The surface this binder covers is mostly helical, with a short stretch of loop, and it mixes charged side chains with nonpolar ones. It belongs to a phosphoserine phosphatase RsbU N-terminal domain-containing protein from Actinomycetes, and the binder is a nanobody (VHH). None of these designs has been made or tested; structures and outcomes alike are computed.

Target sequence: MTRLEDLLRDYRAAFLRYLPQRSEAALALGYQLGRNAIDDRVSLLNLVGVHHRVLAEVLAGAPEQDIPSITAAASDFLVEVLSTFDMAHRSVHDRPAPFPMHE

Starting nanobody: EVQLVESGGGLVQPGGSLTLSCAASGFTSSILYMAWYRQAPGKKRELVAGVLGSGSTHYMDSVKGRFTISRDNAKNSVYLQMNSLRAEDTAVYYCAALVSNGGFSEYWGQGTLVTVSS

Numbering runs sequentially along each chain, with no antibody scheme. Each design is built from and compared with the parent, the best design so far.

Q: Does S100Y weaken or strengthen binding to the target?

A: It greatly weakens predicted binding. The binder's Ser100, in CDR3, hydrogen-bonds to target Asp66, and with tyrosine there the nanobody cannot be placed reliably. The ring may be hard to accommodate in this parent, which stays unchanged.

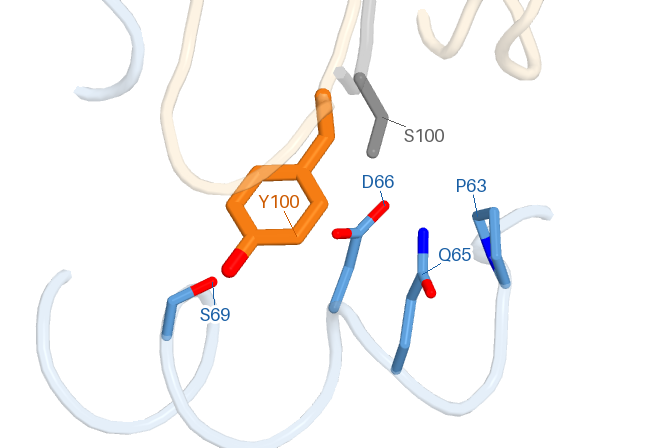
S100Y laid onto the parent's pose, with the old side chain gray, the new one orange, and target Pro63, Gln65, Asp66 and Ser69 blue. In every panel, a dashed line is a polar contact in that particular model; some don't hold up in repeat predictions, and the text doesn't count them.

Q: In which direction does affinity move with F104Y?

A: Downward, by prediction. The binder's Phe104, in CDR3, rests against target Leu19, Pro20, Asp66, Ser69 and Ile70. Tyrosine leaves the binding mode uncertain, perhaps because its hydroxyl suits this largely nonpolar patch poorly.

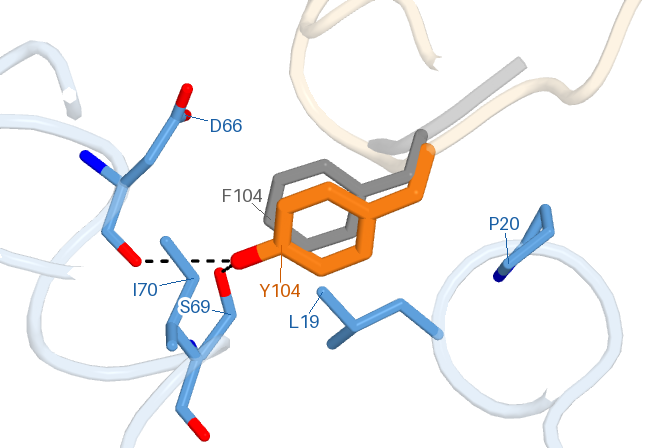
F104Y beside target Leu19, Pro20, Asp66, Ser69 and Ile70.

Q: How is binding affected by E106R?

A: Negatively, in the model. The binder's Glu106, in CDR3, forms a salt bridge with target Arg17 and touches Pro20. The mutant has no dependable pose, but arginine would presumably turn that attraction into repulsion.

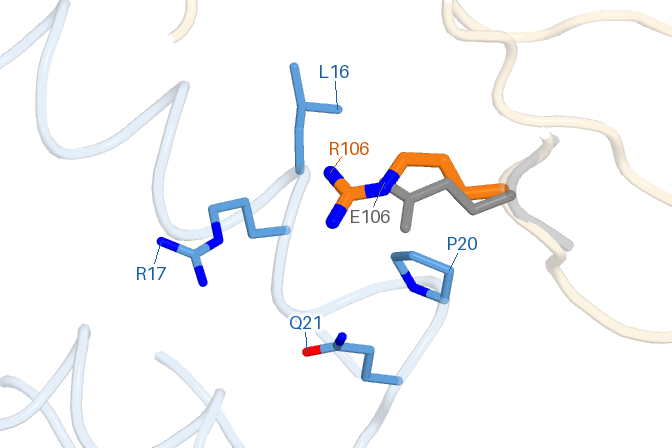
E106R with target Leu16, Arg17, Pro20 and Gln21.

Q: What does L32T do to binding?

A: It is predicted to impair binding severely. The binder's Leu32, in CDR1, lies against Ala62 in the target's loop. No clear complex emerges with threonine, which is shorter and more polar and may fail to reach the loop.

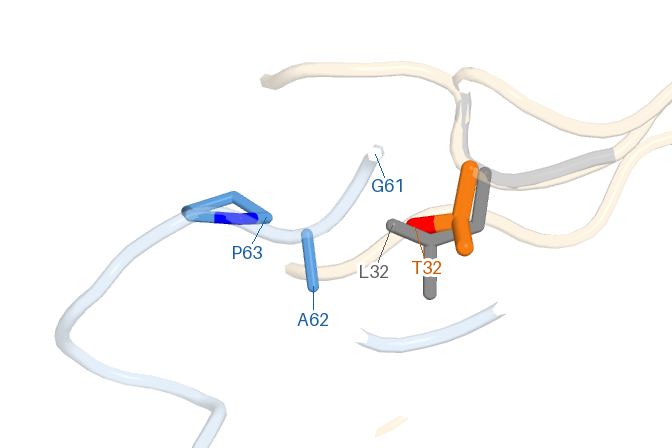
L32T near target Gly61, Ala62 and Pro63.

Q: Does S56K weaken or strengthen binding?

A: Neither; predicted binding is about steady. The binder's Ser56, in CDR2, has no lasting target contact, while lysine leans on target Glu57. The opposite charges yield no modelled salt bridge, and the mutation is not kept: an added contact need not be a gain.

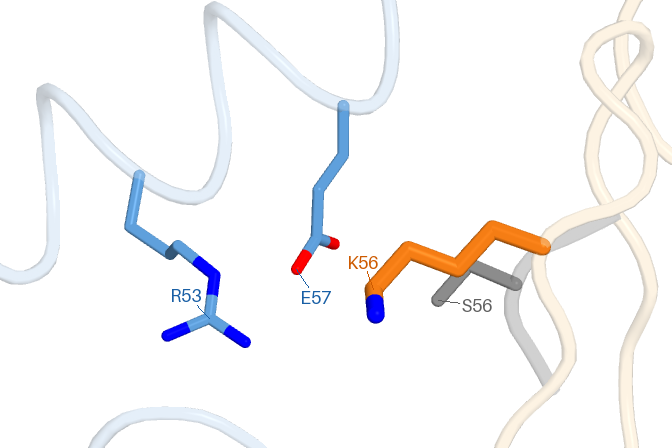
S56K with target Arg53 and Glu57.

Q: Which way does affinity move with Y33F+H58L+S105D?

A: Sharply downward, as computed. In the parent, Tyr33 of CDR1 touches target Leu16, His58 of CDR2 touches target Arg12, and Ser105 of CDR3 grazes target Pro20. The triple mutant finds no convincing fit, and the loss cannot be assigned to any one mutation.

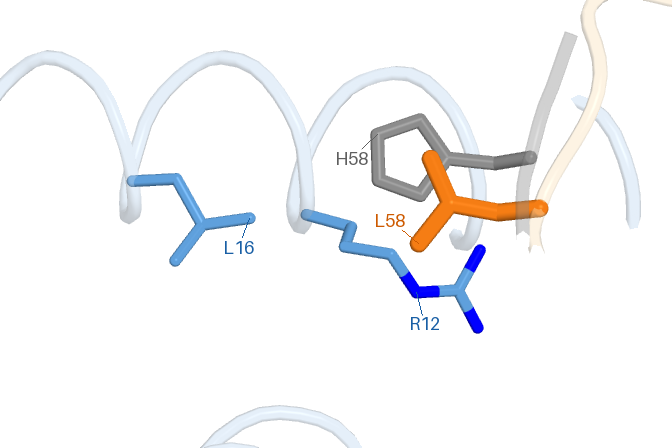
H58L beside target Arg12 and Leu16.

Q: How is binding affected by Y33M+Y59H+S105T?

A: Very negatively, by prediction. Methionine removes the binder's aromatic ring from beside target Leu16, whereas binder Tyr59 (CDR2) and Ser105 have little contact to lose. That casts suspicion on position 33, though simultaneous mutations and an unresolved pose leave the cause open.

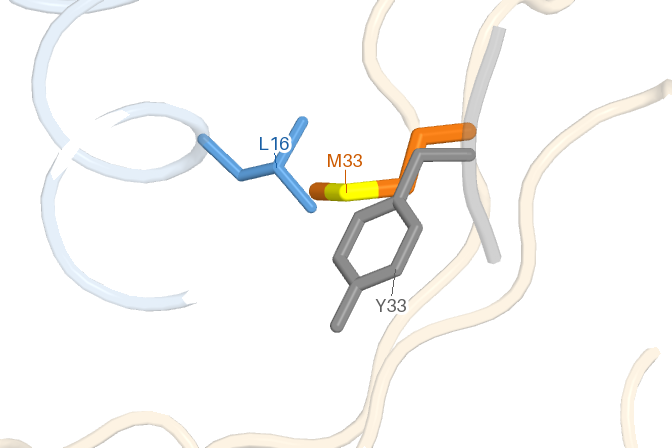
Y33M next to target Leu16.

Q: What does S56H do to binding?

A: It impairs modelled binding. The binder's Ser56 has no regular partner on the target, and the histidine version cannot be positioned with confidence. The contacts do not explain why histidine fares worse than lysine.

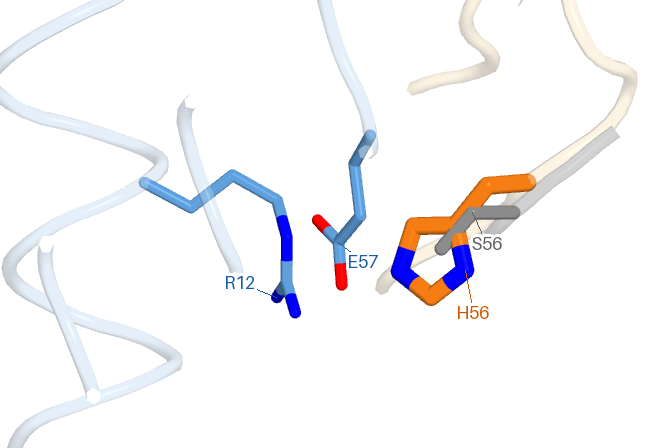
S56H with target Arg12 and Glu57.

Q: Does F104R weaken or strengthen binding?

A: It weakens predicted binding by a wide margin. The binder trades the ring lying on target Leu19, Pro20 and Ile70 for a charged group, and no trustworthy pose results. Burying a charge against these nonpolar residues is probably costly.

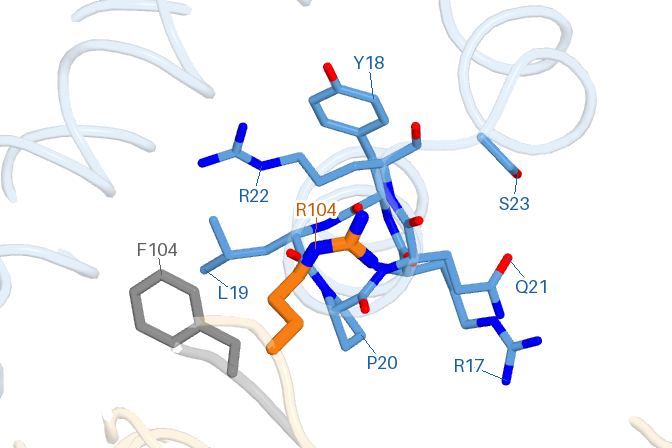
F104R laid onto the parent's pose, with target Arg17 through Ser23.

Q: In which direction does affinity move with Y33F+L52I+Y59L?

A: Far downward, in the model. The binder's Tyr33 and its CDR2 residue Leu52 both meet target Leu16, and Leu52 also reaches target Glu57; binder Tyr59 makes no persistent contact. The mutant's placement is uncertain and no mutation is isolated, but even fairly conservative swaps can evidently be costly together.

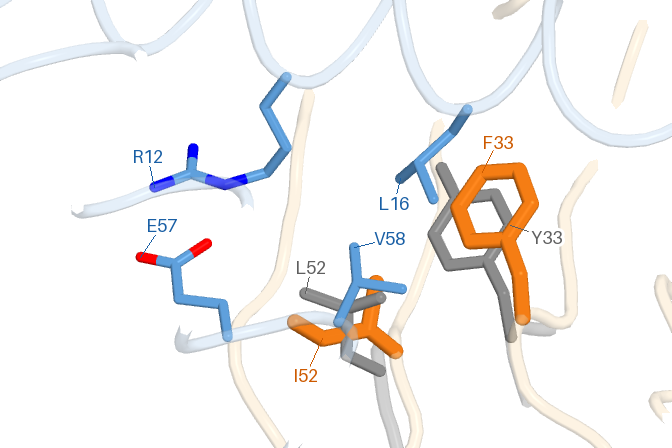
L52I and Y33F among target Arg12, Leu16, Glu57 and Val58.

Q: How is binding affected by Y33N+L52E+F104N?

A: Very negatively, as predicted. Binder side chains that cover target Leu16, Leu19 and Ile70 become small and polar or charged, and no well-defined complex remains. Lost nonpolar packing is a plausible cause, and the binder's new Glu52 might also repel target Glu57.

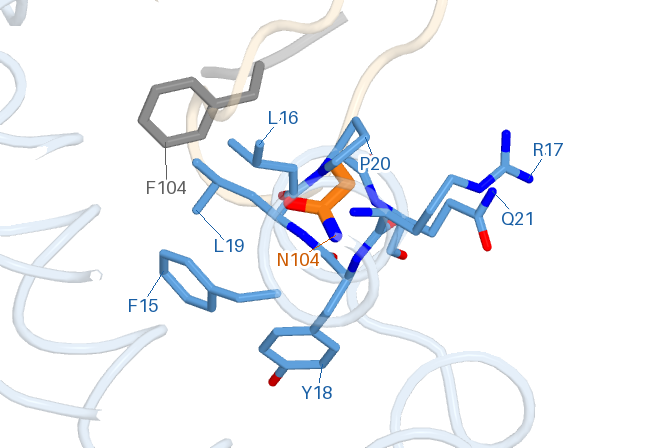
F104N laid onto the parent's pose, with target Phe15 through Gln21.

Q: What does F104V do to binding?

A: It enhances predicted binding, and this design becomes the parent. The binder's Val104 keeps the packing against target Leu19, Pro20 and Ile70 while giving up Asp66 and Ser69. Elsewhere in CDR3, Leu98 now reaches target Leu16, Ser100 touches target Pro63, and the backbone of Asn101 hydrogen-bonds to target Asp66. A compact nonpolar side chain seems to satisfy the patch while letting the loop settle closer.

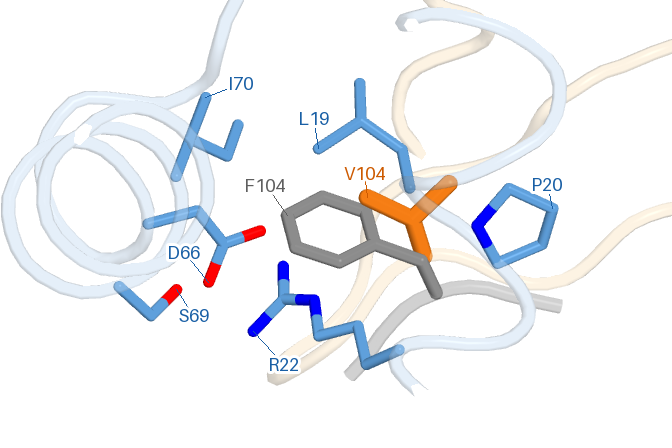
F104V with target Leu19, Pro20, Asp66, Ser69 and Ile70.

Q: Does H58D weaken or strengthen binding?

A: It greatly strengthens computed binding, and joins F104V in the parent. Where histidine simply rests on target Arg12, the binder's Asp58 forms a salt bridge with it and also touches target Arg9. A negative charge probably suits these neighbouring arginines. The backbone of binder Gly103 also gains a hydrogen bond to target Asp66.

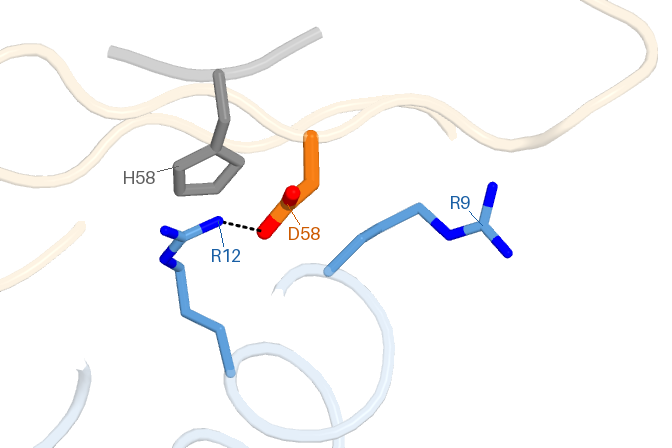
H58D beside target Arg9 and Arg12.

Q: Which way does affinity move with S29F+L32I+D58H?

A: Steeply downward, by prediction, so the parent stands. D58H removes the salt bridge to target Arg12, and L32I reshapes a side chain lying on target Gly61 and Ala62; binder Ser29, in CDR1, has no stable contact. The mutant lacks a reliable pose. Undoing the previous gain probably hurts, though the other mutations may contribute.

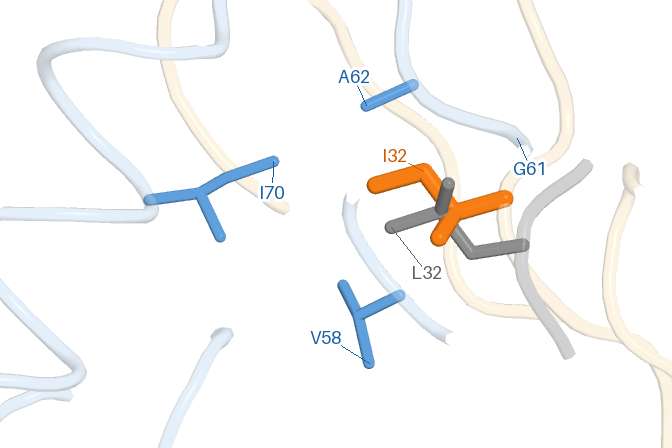
L32I with target Val58, Gly61, Ala62 and Ile70.

Q: How is binding affected by G53A+S56I+S100Y?

A: Positively, in the model, and all three mutations are carried forward. The binder's Ser100 touches target Pro63 and hydrogen-bonds to Asp66; Tyr100 instead spreads over target Gly61, Ala62, Pro63 and Ile70 and hydrogen-bonds to the backbone of Val58. In CDR2, Ile56 packs against target Glu57, replacing a hydrogen bond that serine makes in this parent, while Ala53, like the glycine before it, has no consistent contact. Binder Leu32 shifts from target Gly61 and Ala62 to Val58, and binder Leu52 loses touch with target Arg12.

No single mutation can take the credit. S100Y alone is strongly unfavorable in the starting design, so its effect likely depends on the surrounding residues, perhaps including the smaller Val104.

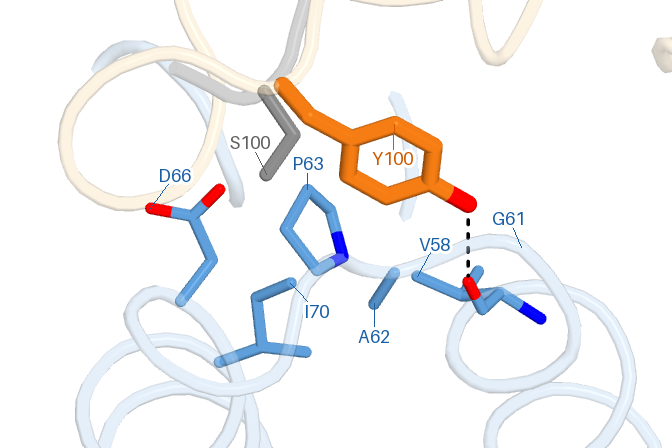
S100Y among target Val58, Gly61, Ala62, Pro63, Asp66 and Ile70.

Q: What does Y59N+V104S+S105I do to binding?

A: It is expected to impair binding severely, and is not kept. The binder's Tyr59 and Ser105 only brush target Arg9 and Pro20, respectively, but its Val104 sits on target Leu19, Pro20 and Ile70. A polar serine there is a likely liability, although the mutant has no settled pose and the mutations are not separated.

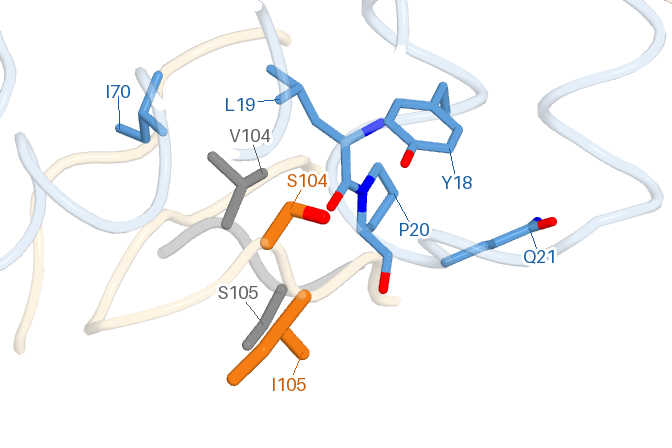
V104S and S105I laid onto the parent's pose, with target Tyr18 through Gln21 and Ile70.

The best design overall carries G53A+S56I+H58D+S100Y+F104V. It is predicted to bind far better than the start, and its interface is modelled with confidence.

Final nanobody: EVQLVESGGGLVQPGGSLTLSCAASGFTSSILYMAWYRQAPGKKRELVAGVLASGITDYMDSVKGRFTISRDNAKNSVYLQMNSLRAEDTAVYYCAALVYNGGVSEYWGQGTLVTVSS

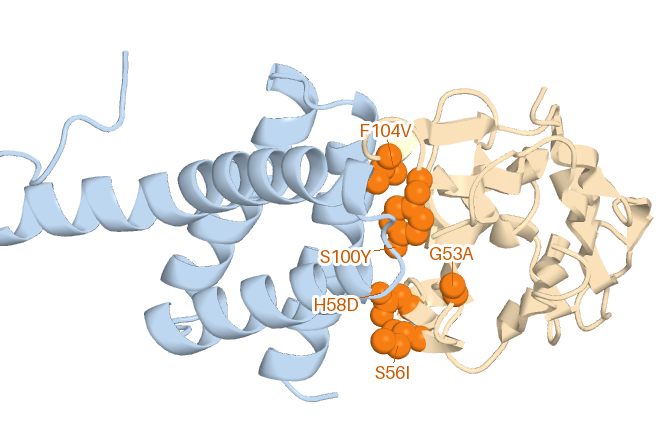
The whole final complex, with the target pale blue, the binder pale orange, and side chains that differ from the start as orange spheres.

Against this target, the predictions favor a compact nonpolar side chain at binder position 104, facing target Leu19, Pro20 and Ile70. Valine does better than phenylalanine, while tyrosine and arginine do worse, as do combinations containing asparagine or serine. They also favor acidic residues opposite the target's arginines: binder Asp58 pairs with target Arg12, and framework Asp61 with target Arg9. Binder Glu106 is preferred to arginine, although in the final complex it only packs against target Pro20.

Around the target's loop, the favored binder lays Tyr100 across Gly61 to Pro63, an arrangement seen only alongside the other retained mutations, and offers the backbone of its Gly102 and Gly103 to target Asp66. Binder Leu32, Tyr33 and Leu98 cover target Leu16, while binder Leu52 and Ile56 rest on target Glu57. The predictions argue against threonine at binder position 32, polar or charged groups at 104, and giving up the acid at 58. They also suggest caution at 33, 52, 59 and 105, which change only in combinations, all of them strongly unfavorable.